Tuning a minibinder against a putative acyl-CoA N-acyltransferase from Vibrio

The target is a putative acyl-CoA N-acyltransferase from Vibrio, with this sequence: MQKLTVIECKKDSPFVEPLEALFQQSWADFTFLNSGAFSSDLPPVFAALIGEKLAGGLSFTRHQAPNSERDAIWVNALSVLPEYRGRGIASHLLKYAVESITAHHLPFLYAYTNVPELYLSLGWFKMDIECEPEHCVMCLPLS

The starting binder is: MEKIDFYVRRRSGEVIFVRAYVLYLGRKAELLLGYKLDGEARIRPFILENPGDYRAVEAEAKRRAREVLR

All structures and verdicts on binding here come from computed models of the interface, and none has been checked by experiment.

Problem: The starting binder is the first baseline. Its Pro45, on strand 4, rests against the target's Met127 and Ile129. What does the mutation P45M do?

Solution: Predicted affinity increases, and the mutant becomes the baseline. Met45 gives up the proline's partners and lies against the target's Asn67. A longer, flexible side chain may reach that loop more easily, or the strand may benefit from losing a proline.

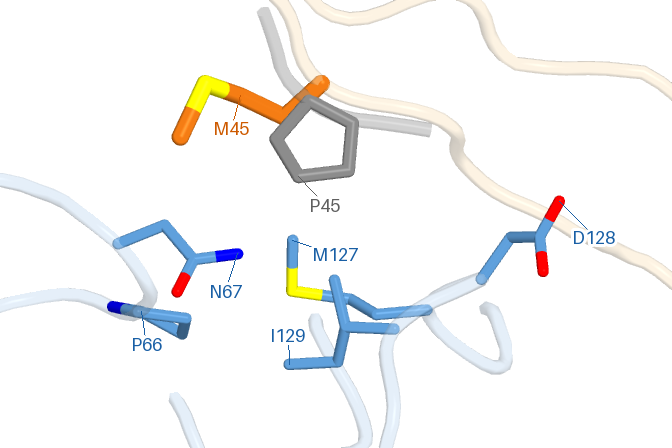
P45M, with the old side chain in gray, the new one in orange, and target residues including Asn67, Met127 and Ile129 in blue. Throughout, dashed lines are the polar contacts of just the one model drawn; the description keeps to bonds found in a majority of the models.

Problem: Arg42, also on the binder's strand 4, only grazes the target's Phe125 and Lys126. How does R42Q fare?

Solution: It underperforms by a wide margin in silico and is dropped. The mutant cannot be placed on the target with any confidence. Glutamine removes a positive charge, but the arginine's faint contacts do not explain so large a loss.

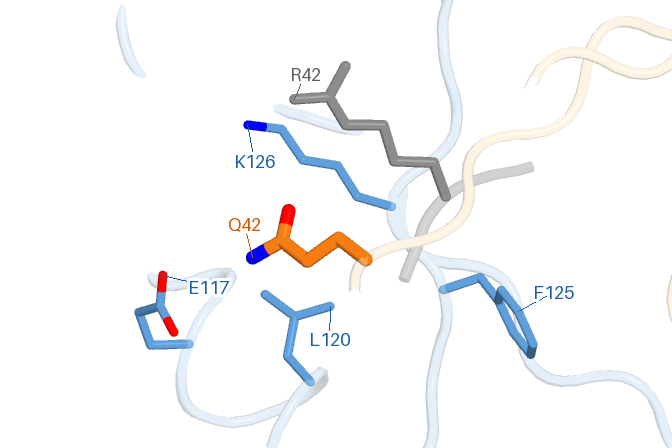
R42Q overlaid on the baseline pose, near the target's Glu117, Leu120, Phe125 and Lys126.

Problem: The binder's Met1 sits in a loop and leans on the target's Pro107 and Phe108. What follows when M1D puts a short, acidic side chain there?

Solution: The predicted effect is positive, so M1D joins P45M in the baseline. Asp1 has no lasting contact with the target, but the binder's Leu23 now reaches Phe108. Removing the methionine may let the leucine settle against that ring.

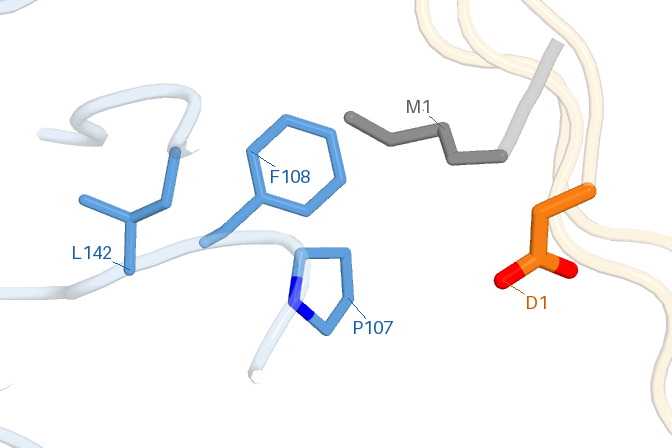
M1D beside the target's Pro107, Phe108 and Leu142.

Problem: In this baseline, Tyr35 on the binder's strand 3 just brushes the target's Phe125. Y35F removes its hydroxyl. What is the effect?

Solution: Predicted affinity decreases sharply, and Tyr35 stays. No reliable bound arrangement emerges for the mutant. In the starting design this tyrosine forms a hydrogen bond with the target's Asp128, which suggests a polar role, although its present contacts leave the result unexplained.

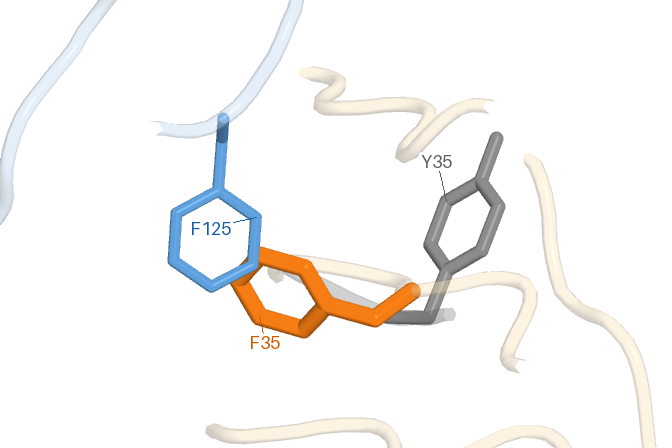
Y35F superimposed on the baseline pose, with the target's Phe125.

Problem: Leu23, on the binder's strand 2, nestles against the target's Arg70, Pro107 and Phe108. How does the more polar L23Q compare?

Solution: The mutant underperforms in silico and is set aside. Gln23 still touches Pro107 and Phe108 but loses Arg70, against which the binder's Glu30 now packs. An amide is probably a poorer partner than leucine for the nonpolar rings of proline and phenylalanine.

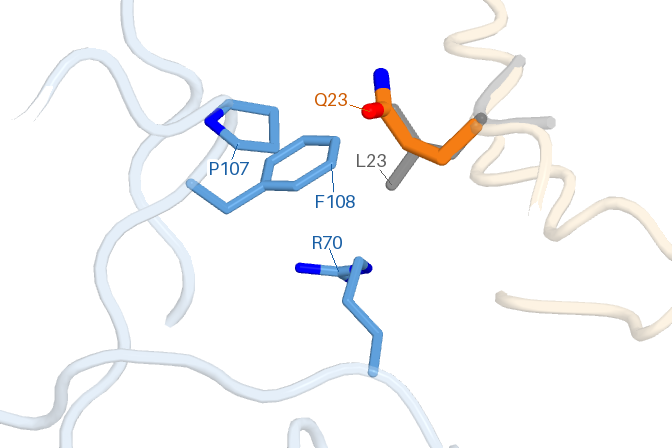
L23Q among the target's Arg70, Pro107 and Phe108.

Problem: Ala41, on the binder's strand 4, touches the target's Phe125 and shares a backbone hydrogen bond with its Lys126. What happens with A41P?

Solution: The predicted effect is strongly negative, so alanine remains. Pro41 keeps these contacts and adds the target's Leu120, but the binder's Arg42 now presses against Lys126, bringing positive charges together. That repulsion, along with proline's poor fit to strand geometry, may outweigh the extra packing.

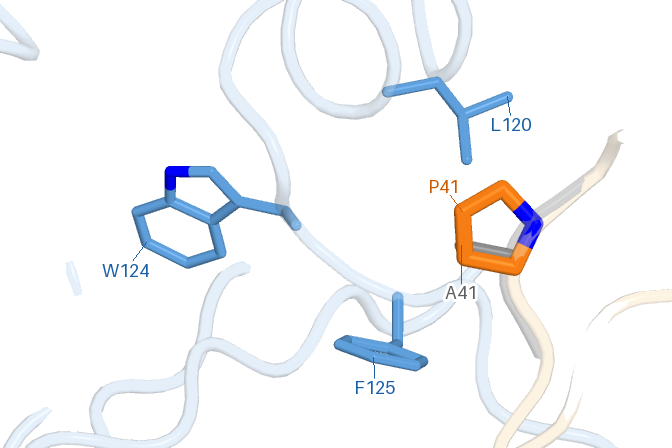
A41P next to the target's Leu120, Trp124 and Phe125.

Problem: Farther along the binder's strand 4, Ile47 makes glancing contact with the target's Asn67. I47V shortens it by one carbon. Does that matter?

Solution: It does, as predicted affinity decreases steeply, and the baseline stands. Val47 has no persistent partner on the target. So light a contact hardly accounts for the loss, and isoleucine may instead help support the binder's own fold.

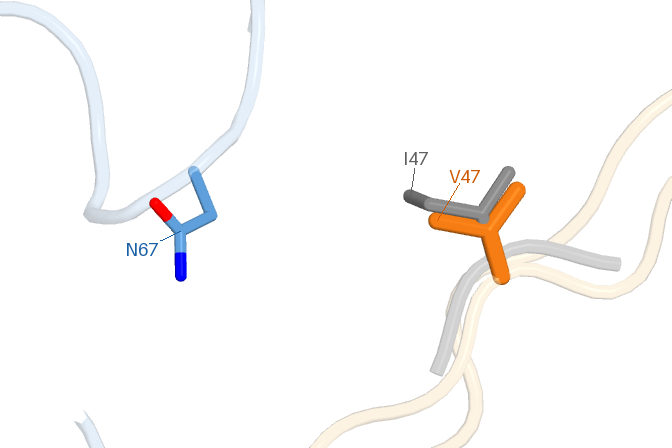
I47V and the target's Asn67.

Problem: Glu30, on the binder's strand 3, forms a hydrogen bond with the target's Ser68 and a salt bridge with its Arg70. What comes of introducing a large aromatic ring with E30W?

Solution: This mutant underperforms heavily in silico and is not kept. Its position on the target becomes uncertain. Tryptophan cannot supply the negative charge that pairs with Arg70, and its bulk probably suits this polar loop poorly.

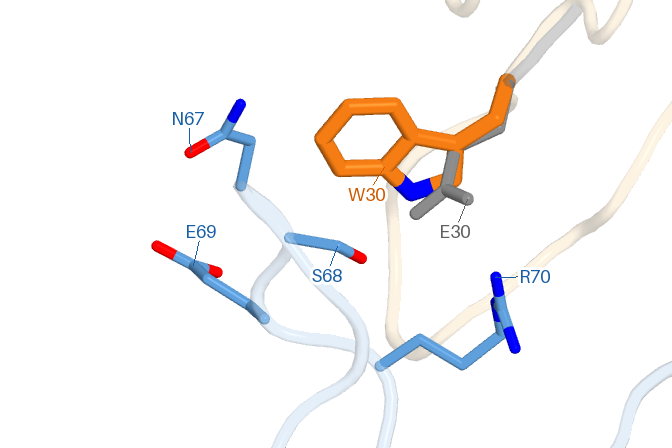
E30W laid over the baseline pose, with the target's Asn67, Ser68, Glu69 and Arg70.

Problem: Glu67 lies on the binder's helix and has no regular contact with the target. What does E67A change?

Solution: Predicted affinity is essentially unchanged, and the baseline keeps Glu67. Ala67 does not engage the target either. Both residues are comfortable in helices, so a swap away from the interface plausibly has little to act on.

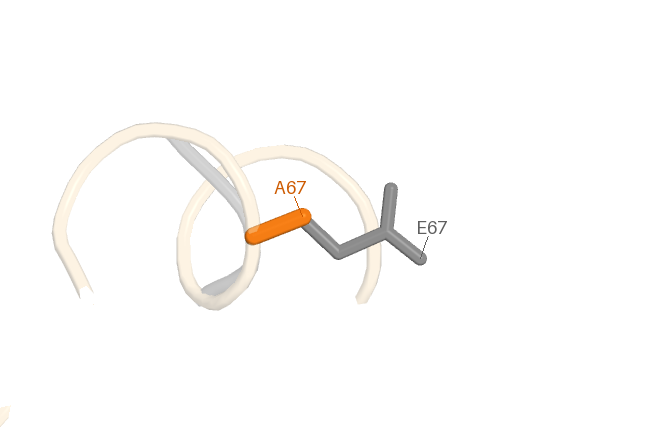
E67A, with no target residue near enough to be drawn.

Problem: Leu32, on the binder's strand 3, sits against the target's Phe108. L32Y replaces it with a ring bearing a hydroxyl. How does this mutant do?

Solution: It outperforms the baseline in silico, and L32Y is carried forward with M1D/P45M. Tyr32 retains Phe108, reaches the target's Cys139, and forms hydrogen bonds with the target's Arg70 and Tyr110. Tyrosine seems to match a site that offers both nonpolar surface for its ring and polar partners for its tip.

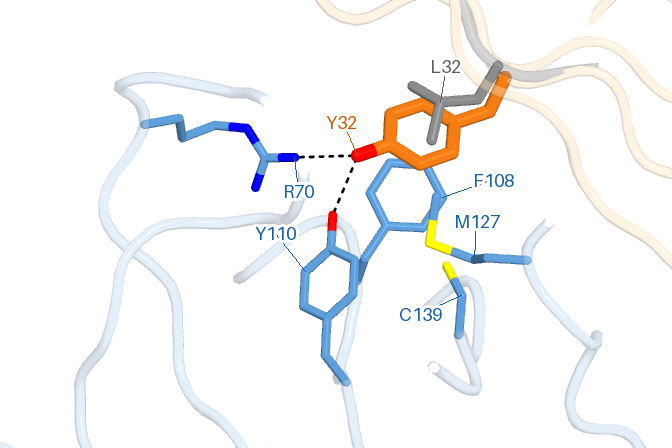
L32Y amid the target's Arg70, Phe108, Tyr110, Met127 and Cys139.

Problem: The binder's Tyr32 now bonds to the target's Arg70 and Tyr110 while touching Phe108 and Cys139. What happens when Y32F keeps the ring without the hydroxyl?

Solution: A large decrease in predicted affinity follows, and tyrosine is retained. Phe32 contacts only Phe108, and the binder's Leu25 loses its contact with Arg70. Since the side chains differ only by the hydroxyl, its hydrogen bonds likely matter a great deal, perhaps also holding Arg70 in place.

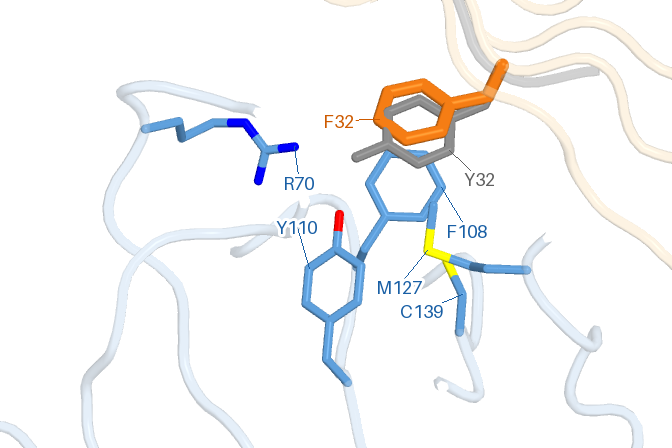
Y32F with the target's Arg70, Phe108, Tyr110 and Cys139.

Problem: The binder's Ala41 still lies against the target's Phe125, its backbone bonded to Lys126. A41I brings a larger hydrophobic residue that is common in strands. What is the result?

Solution: The predicted effect is negative and large, leaving Ala41 in place. No dependable model of the complex is obtained. With proline also faring poorly, a reasonable inference is that the strands pair best with a small side chain here.

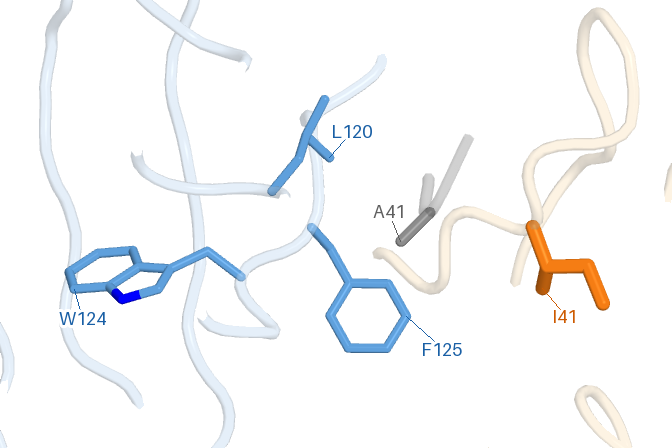
A41I placed on the baseline pose, near the target's Leu120, Trp124 and Phe125.

Problem: Y32V puts a compact, strand-favoring residue where the binder's tyrosine meets the target's Arg70, Phe108, Tyr110 and Cys139. Which way does the prediction move?

Solution: Predicted affinity decreases greatly, and the mutation is discarded. Val32 holds on to Phe108 alone. Its side chain cannot form hydrogen bonds and appears too short to reach Cys139.

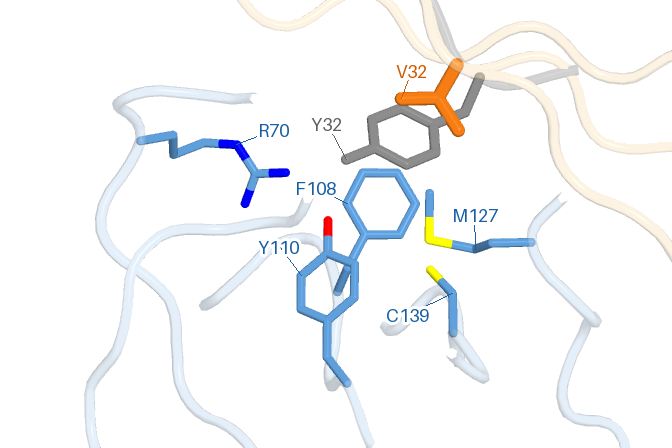
Y32V facing the target's Arg70, Phe108, Tyr110 and Cys139.

Problem: Ile43, on the binder's strand 4, fits against the target's Phe125, Met127 and Cys139, while its backbone pairs with Lys126 and Asp128. How does the larger side chain of I43Y perform?

Solution: It underperforms severely in silico, so Ile43 stays. Tyr43 preserves these contacts and adds the target's Phe108 and Pro141. Meanwhile the binder's Tyr32 trades Cys139 for Met127. The new ring may crowd its neighbor out of a favorable position, so touching more of the target need not mean a better fit.

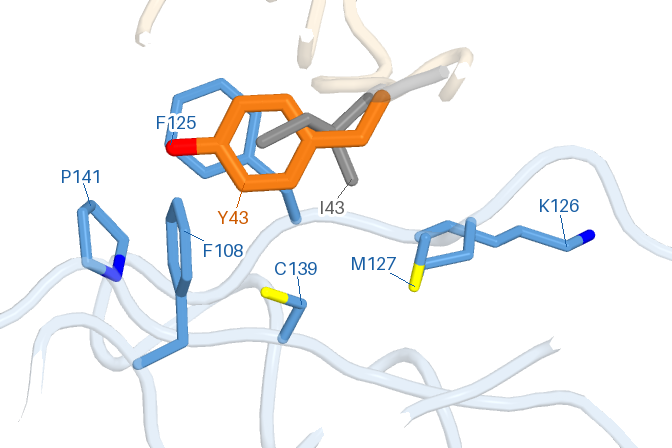
I43Y surrounded by the target's Phe108, Phe125, Met127, Cys139 and Pro141.

Problem: Y32I offers a little more hydrophobic bulk than valine in place of the binder's Tyr32, which contacts the target's Arg70, Phe108, Tyr110 and Cys139. How does it compare with the baseline?

Solution: The predicted effect is again strongly negative, and Tyr32 remains. Ile32 touches only Phe108, just as leucine, phenylalanine and valine do. Together these variants suggest that nonpolar bulk cannot stand in for tyrosine's reach and hydrogen bonding.

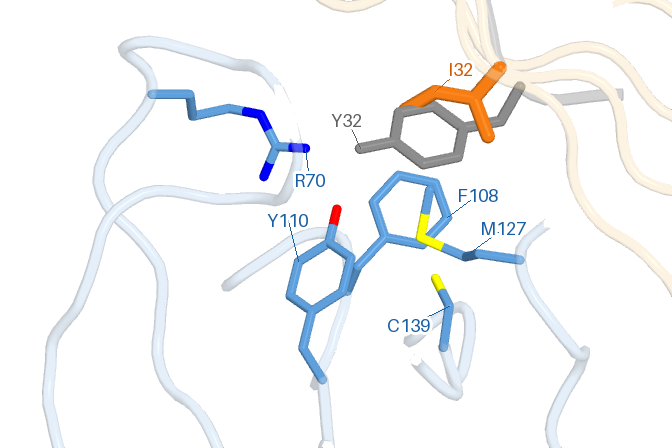
Y32I alongside the target's Arg70, Phe108, Tyr110 and Cys139.

Problem: Leu25, on the binder's strand 2, rests on the target's Arg70. L25D places a negative charge near that positive residue. What is the outcome?

Solution: The mutant underperforms by a long way in silico and is not adopted. Asp25 makes no salt bridge or other stable contact with the target, and the binder's Tyr32 picks up the target's Met127. Leucine probably shelters the nonpolar stretch of the arginine side chain, which a short, charged aspartate cannot do.

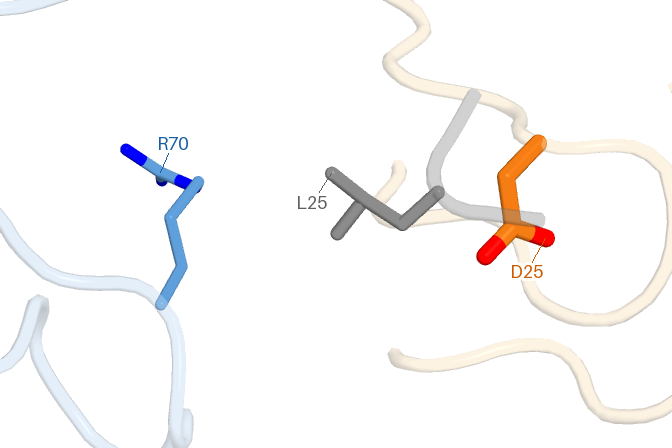
L25D near the target's Arg70.

The best design is M1D/L32Y/P45M, which far outperforms the starting binder in silico and has a confidently predicted interface. Its sequence is: DEKIDFYVRRRSGEVIFVRAYVLYLGRKAELYLGYKLDGEARIRMFILENPGDYRAVEAEAKRRAREVLR

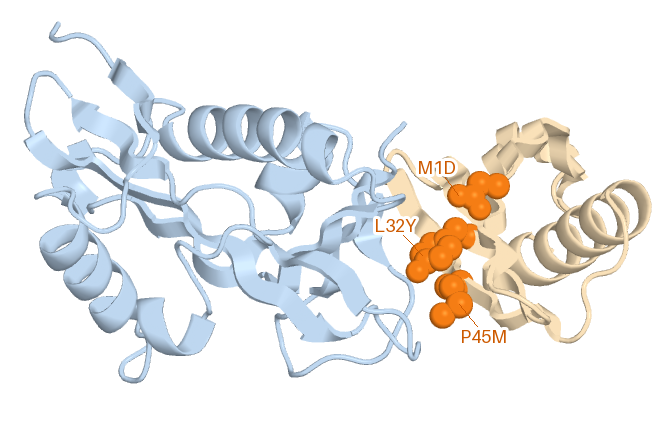
The whole final complex, with the target in pale blue, the binder in pale orange, and the side chains of M1D/L32Y/P45M as orange spheres.

The predictions favor a binder whose strand 4 pairs, through the backbone at positions 41 and 43, with the target's Lys126 and Asp128. They prefer a small alanine at 41 and an isoleucine at 43 to cover the target's Phe125, Met127 and Cys139. At 45, methionine reaching the target's Asn67 is preferred to proline. The binder's Glu40 touches the target's Leu120 and its Arg44 forms a salt bridge with Asp128, though neither position is tested by mutation.

Around the target's Arg70 and Phe108, the models favor mixed chemistry. The binder does best with tyrosine at 32 for packing and hydrogen bonds, glutamate at 30 for the target's Ser68 and Arg70, and leucines at 23 and 25 for nonpolar contact. Its Tyr21, also untested, covers the target's Phe108 and Pro141, while position 1 does better as an aspartate with no steady part in the interface.

The predictions argue against enlarging binder positions 41 or 43, putting polar residues at 23 or 25, swapping the acid at 30 for a bulky ring, and losing the hydroxyl at 32. They also favor keeping the binder's Tyr35, Arg42 and Ile47, where even modest changes bring large predicted losses despite only faint contact with the target.